Scientist: The target is a bacterial HTH ArsR-type domain-containing protein.

Target sequence: MEHGQAVWLPGDETRRWELHAKFFDGLANPTRLKIIEFLLERGEMNVSQITEAVGMSQSQVSNQLACLKWCGYVTSRSEGKFVYYRVTDPRIREIIRLARAVVADNAEHVRSCTRMGQG

Starting binder: LDVADLTDDELAILILREAAKGRSFFHYLNYMSDIVFEVVDATGGDDDDYAALYERLFDRLAPAFRYFFFDSDFDGDDDDTVDRLIRILRRR

Predicted structure:
Amino acid sequence: MEHGQAVWLPGDETRRWELHAKFFDGLANPTRLKIIEFLLERGEMNVSQITEAVGMSQSQVSNQLACLKWCGYVTSRSEGKFVYYRVTDPRIREIIRLARAVVADNAEHVRSCTRMGQG
Amino acid sequence: LDVADLTDDELAILILREAAKGRSFFHYLNYMSDIVFEVVDATGGDDDDYAALYERLFDRLAPAFRYFFFDSDFDGDDDDTVDRLIRILRRR
Repeated sequence: MEHGQAVWLPGDETRRWELHAKFFDGLANPTRLKIIEFLLERGEMNVSQITEAVGMSQSQVSNQLACLKWCGYVTSRSEGKFVYYRVTDPRIREIIRLARAVVADNAEHVRSCTRMGQG
Repeated sequence: LDVADLTDDELAILILREAAKGRSFFHYLNYMSDIVFEVVDATGGDDDDYAALYERLFDRLAPAFRYFFFDSDFDGDDDDTVDRLIRILRRR
């Protein structure tokens, strides 16, 4: 993919690690993961549908959607007064699938990780 | 001041001035949520009216917030800086 390679300069290894860490930090929130997984499972959803599925307040869901949109994980469109959200990049589905598989195979270790310094 | 009578531009400027005080992205989002709720409640709107107004204001404010949150030299109390951000906002 042309854009992914064009921005990476030789010798900028520390910046690459930081950028990758920011990517995973964007997903490192239970509410944001829940929203993403519903959007991947059900496709495009408006805010009321997301709020009902997640079981949180309208303002909390709207704030998390703003964070996801700011970081590029979701995009939105308006249809009448309804705002619909979808996952921007279909490769997020595979990242989530692989993460779930790793966690499923290593649940005890992952659970213990929070005792060692909070990931 | 009755926020229900304000235009989107006036609401965006109000939110920008408050966000500059906190310098936190979450502080900005929480304040915007409060303003949007107040406007929607005062006009008898529902959850979908909330989402629509929130989205319009977020998209309008995004250019100013990119400038604001990526400028490590920004001082929230600097009136000249806030006025510059308002001018960026009004180019829309």

All structures and effects on binding here are computed, with no experimental test.

What does Ser33His/Ala62Glu do to the binder?

Colleague: It ranks far lower, and no reliable binding arrangement emerges. Ser33, in the binder's second helix, originally hydrogen-bonds to target Asn63, while Ala62, in the third, grazes target Trp70. Histidine may crowd the first site, or glutamate may suit the second poorly.

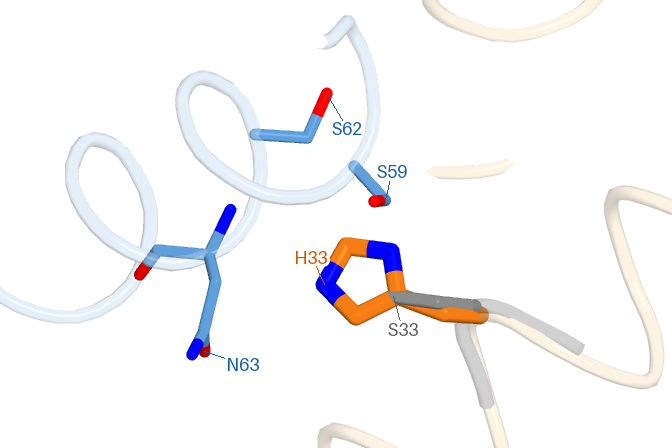
Ser33His near target Ser59, Ser62 and Asn63, with the old side chain gray, the new one orange and target residues blue. The close-ups each come from a single predicted structure, whose polar contacts are dashed; some don't hold up in repeat predictions, and the text doesn't count them.

Scientist: What about Phe25Tyr/Glu55Leu?

Colleague: This is computed to be very unfavorable, with the placement uncertain. The template's Phe25, in helix two, rests against target Cys67 and Trp70. Its Glu55, in helix three, forms a salt bridge with target Lys69 and hydrogen bonds with Ser76 and Tyr85. Leucine cannot supply those polar bonds, though the tyrosine hydroxyl could also contribute.

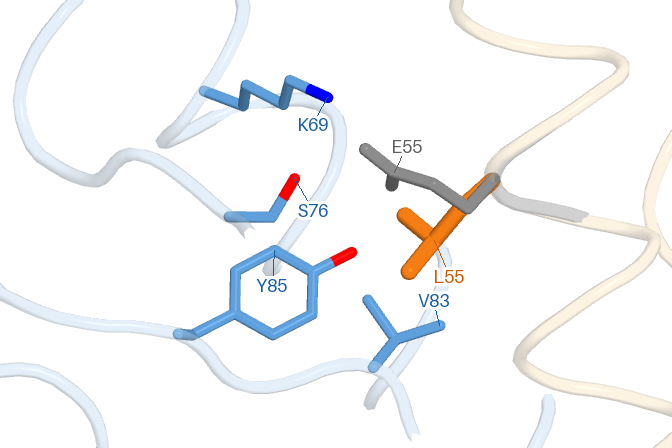
Glu55Leu, laid onto the template's pose, with target Lys69, Ser76, Val83 and Tyr85.

Scientist: And Ala52Leu/Glu55Asp?

Colleague: Predicted affinity increases, and this becomes the template. In helix three, Leu52 settles against target Lys81 and Val83, which alanine hardly reaches. Asp55 is shorter than glutamate but keeps the same bonds, and binder Phe58 gains contact with target Lys69. A snugger fit is a plausible reason, though neither change is tested alone.

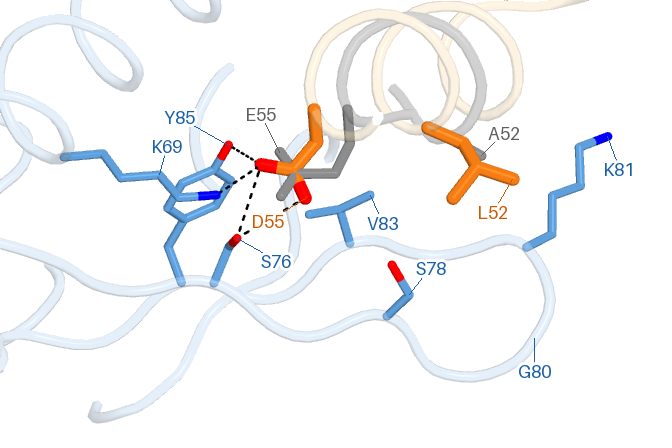
Glu55Asp and Ala52Leu among target Lys69, Ser76, Lys81, Val83 and Tyr85.

Scientist: How does Ser33Leu/Phe58Ala fare?

Colleague: It ranks much lower and has no dependable pose. The template's Phe58, in helix three, covers target Ala66, Lys69 and Trp70, and alanine would leave much of that surface bare. Leucine also adds bulk where Ser33 now only brushes target Ser59 and Asn63.

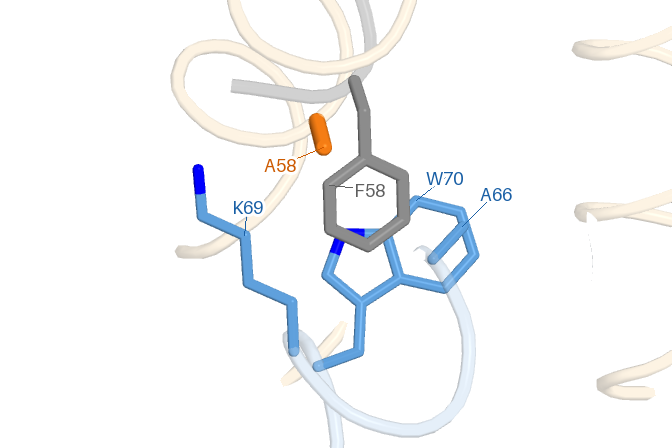
Phe58Ala beside target Ala66, Lys69 and Trp70.

Scientist: What happens with Leu29Thr/Phe58Met?

Colleague: The modelled interface deteriorates sharply, leaving the binder's position unresolved. The template's Leu29, in helix two, lies against target Asn63 and Ala66. Threonine is shorter and more polar, and methionine lacks Phe58's flat ring, so both could weaken the packing around target Ala66.

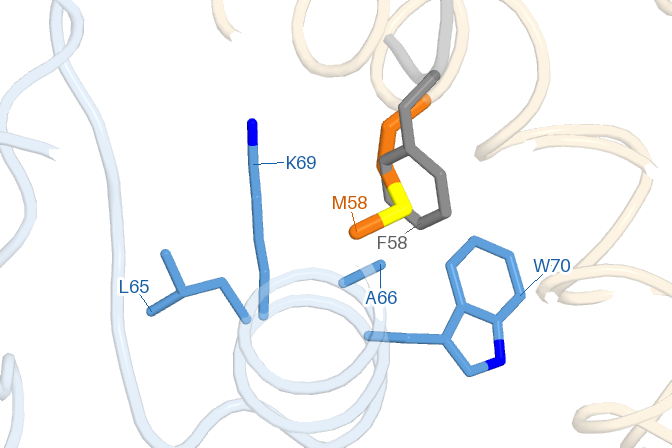
Phe58Met with target Leu65, Ala66, Lys69 and Trp70.

Scientist: And Asp46Ile/Arg66Lys?

Colleague: Predicted affinity decreases greatly. Isoleucine removes the salt bridge from the binder's loop residue Asp46 to target Lys81, and binder Asp48 loses contact with that lysine too. In helix three, Arg66 lies against target Trp70 and hydrogen-bonds to its backbone, whereas lysine only skims it. Positive charge alone apparently doesn't preserve that contact.

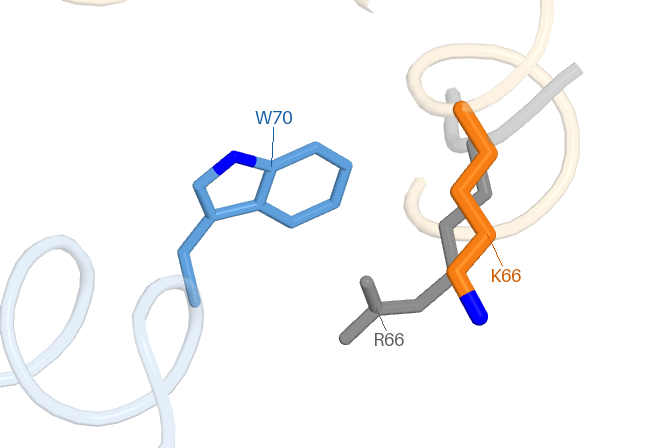
Arg66Lys next to target Trp70.

Scientist: What does Asp55Gln/Arg66Glu give?

Colleague: A far lower rank, without a trustworthy pose. Glutamine can hydrogen-bond but lacks the charge that pairs Asp55 with target Lys69. Glutamate cannot donate Arg66's hydrogen bond to the target backbone. Either loss could matter.

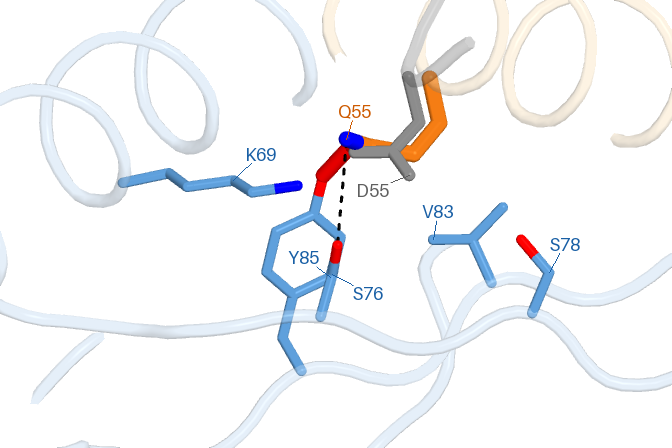
Asp55Gln with target Lys69, Ser76, Ser78, Val83 and Tyr85.

Scientist: How about Leu52Val/Phe58Leu?

Colleague: The variant is computed to be unfavorable. Val52 keeps target Lys81 but loses Val83, and Leu58 keeps target Ala66 but loses Lys69 and Trp70. Binder Phe25 gains contact with target Cys67, which seems not to compensate for the smaller side chains.

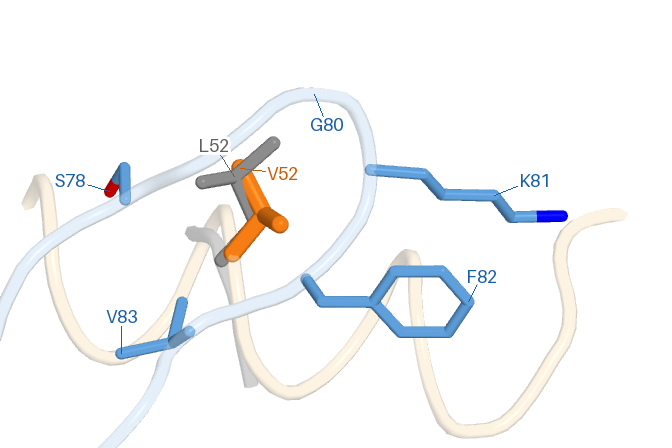
Leu52Val near target Ser78, Gly80, Lys81, Phe82 and Val83.

Scientist: And Phe26Met/Val82Ile?

Colleague: It ranks higher, and both changes enter the template. In helix two, Phe26 has no persistent target contact by this stage, and methionine just brushes target Cys67. Binder position 82, in helix four, makes no lasting contact with either side chain. Binder Phe25 gains contact with target Cys67 while binder Asp48 loses it with target Lys81. These small shifts don't clearly explain the gain.

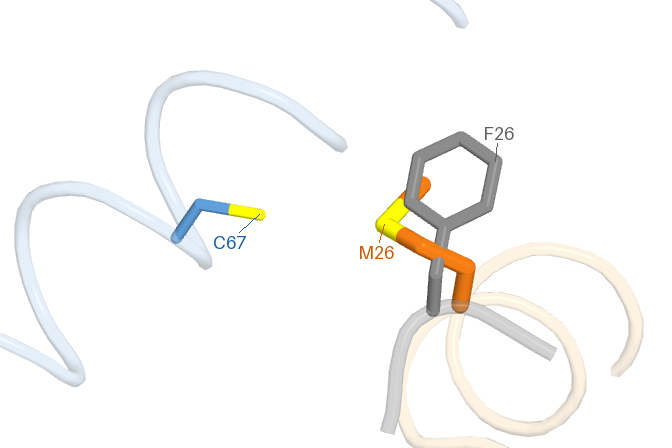
Phe26Met beside target Cys67.

Scientist: What comes of Leu29Met/Ser33Thr?

Colleague: The modelled interface deteriorates severely. Met29 only grazes target Ala66, where leucine sits firmly, and Thr33 remains as marginal as serine. Binder Asn30 loses its hydrogen bond to target Asn63, although binder Phe37, Asp48 and Tyr50 pick up contacts. Helix two may be seated less well.

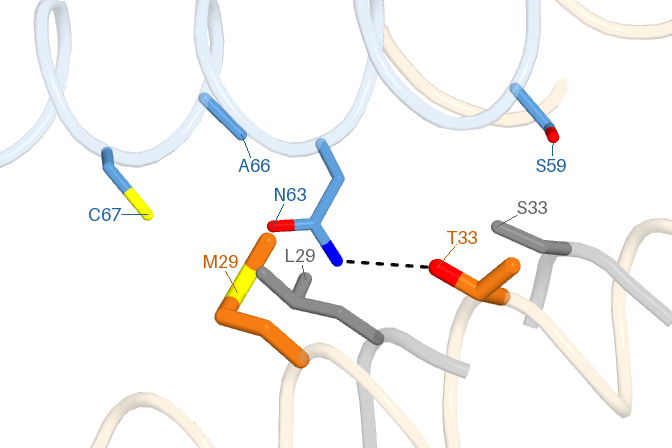
Leu29Met and Ser33Thr with target Ser59, Asn63, Ala66 and Cys67.

Scientist: What about Ala19Gly/Ala20Val?

Colleague: Predicted affinity increases, so the template takes both. These helix-one positions have no stable target contact before or after. An effect on the binder's own fold is possible, but the contacts offer no explanation.

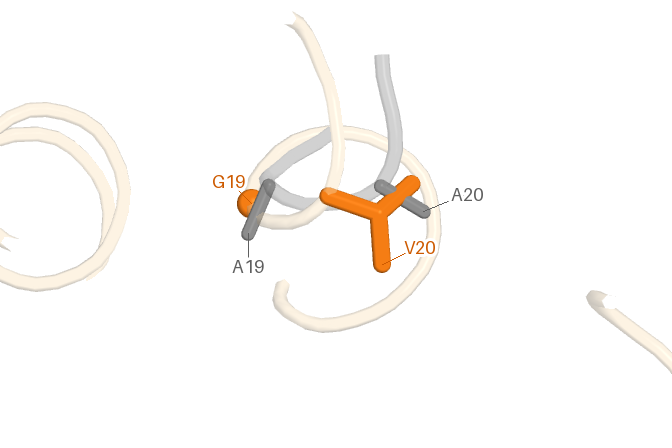
Ala19Gly and Ala20Val, with no target residue close enough to be drawn.

Scientist: And Phe58Leu/Arg66Tyr?

Colleague: That is computed to be strongly unfavorable. Leu58 again retains only target Ala66. Tyr66 lies against target Trp70 but lacks arginine's hydrogen bond to the backbone. Both changes thus take something from the hold on that tryptophan, a likely reason for the drop.

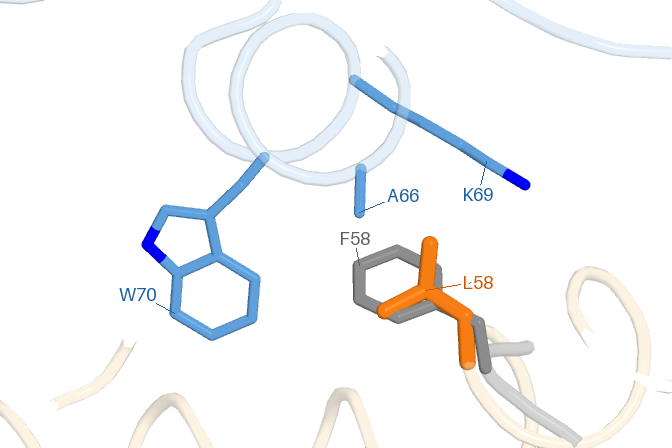
Phe58Leu against target Ala66, Lys69 and Trp70.

Scientist: How does Asp55Val/Arg66Phe compare?

Colleague: It ranks lower. Val55 still meets target Val83 but gives up the polar bonds to Lys69, Ser76 and Tyr85. Phe66 makes only glancing contact with target Trp70 and loses the backbone bond. Hydrophobic side chains seem poor substitutes for this charged pair.

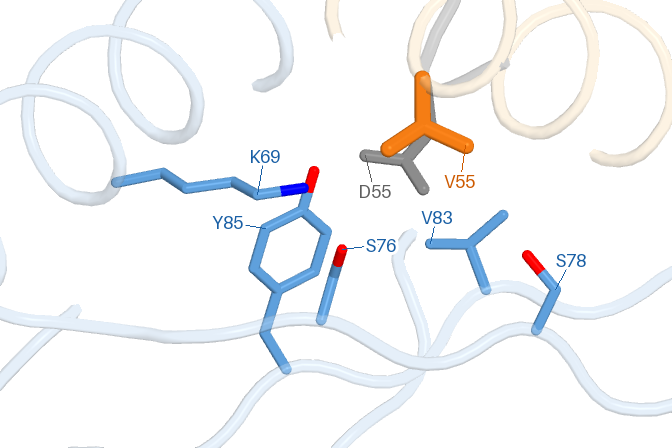
Asp55Val among target Lys69, Ser76, Ser78, Val83 and Tyr85.

Scientist: And Asp59Gly/Phe69Lys?

Colleague: Predicted affinity decreases. In helix three, the template's Asp59 forms a salt bridge with target Lys69, and its Phe69 leans on target Trp70. Neither replacement keeps a lasting contact, and glycine may also loosen the helix.

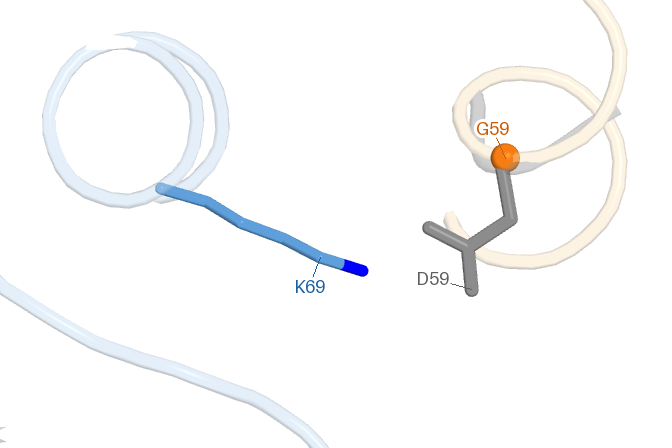
Asp59Gly near target Lys69.

Scientist: What does Phe25Glu/Ser33Leu do?

Colleague: The modelled interface deteriorates greatly. Glu25 trades phenylalanine's packing for a salt bridge to target Lys22 and a hydrogen bond to Trp70. Leu33 presses against target Asn63 and Ala66, and binder Tyr28 and Phe37 gain contacts. However, binder Leu29 loses target Ala66, binder Tyr50 loses target Ser59, and binder Asp47 loses its backbone hydrogen bond to target Gln58. The new contacts seem to come at the expense of the established fit.

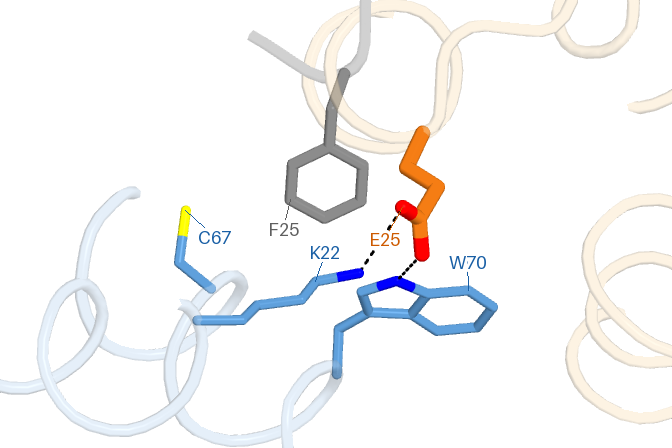
Phe25Glu with target Lys22, Cys67 and Trp70.

Scientist: And Phe65Leu/Arg66Ala?

Colleague: This is computed to be unfavorable. In helix three, Leu65 preserves phenylalanine's contact with target Trp70, but Ala66 hardly reaches that residue and loses the backbone bond. The contacts point toward the missing arginine, without isolating it.

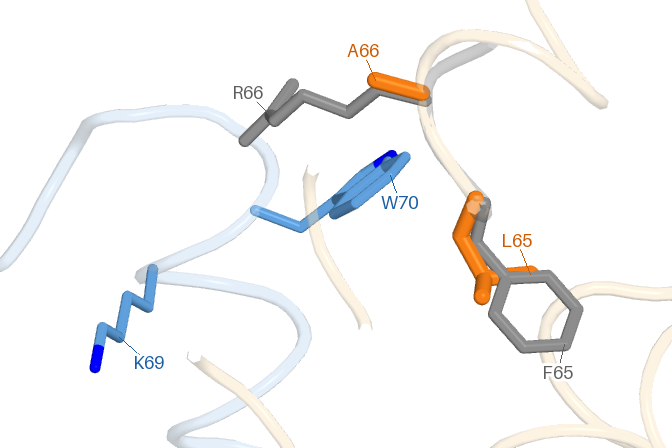
Arg66Ala and Phe65Leu beside target Lys69 and Trp70.

Scientist: Which design ranks highest overall?

Colleague: The template carrying Ala19Gly/Ala20Val/Phe26Met/Ala52Leu/Glu55Asp/Val82Ile. It ranks far above the start, and its interface is predicted with confidence.

Final binder: LDVADLTDDELAILILREGVKGRSFMHYLNYMSDIVFEVVDATGGDDDDYALLYDRLFDRLAPAFRYFFFDSDFDGDDDDTIDRLIRILRRR

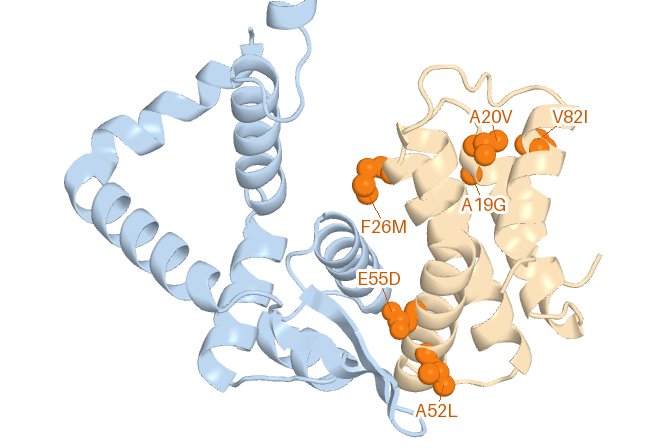
The final complex, with the target pale blue, the binder pale orange and side chains differing from the start as orange spheres.

Scientist: What does this target want from a binder?

Colleague: The predictions favor broad nonpolar cover of the target's helical patch at Ala66, Cys67 and Trp70. Binder Phe25, Leu29, Phe58, Phe65 and Phe69 provide it, with Arg66 adding a hydrogen bond to target Trp70's backbone. Nearby, binder Asn30 and Tyr54 hydrogen-bond to target Asn63.

They also favor acidic partners for the target's lysines: binder Asp55 and Asp59 for Lys69, and binder Asp46 and Asp49 for Lys81. Asp55 additionally bonds to target Ser76 and Tyr85, while binder Leu52 supplies the reach to target Val83.

Since changes come in pairs, individual effects remain inferences. Still, the predictions argue against removing the charge at binder positions 46, 55 or 59, enlarging Ser33, or replacing Phe25, Leu29, Phe58 or Arg66, even with similar side chains.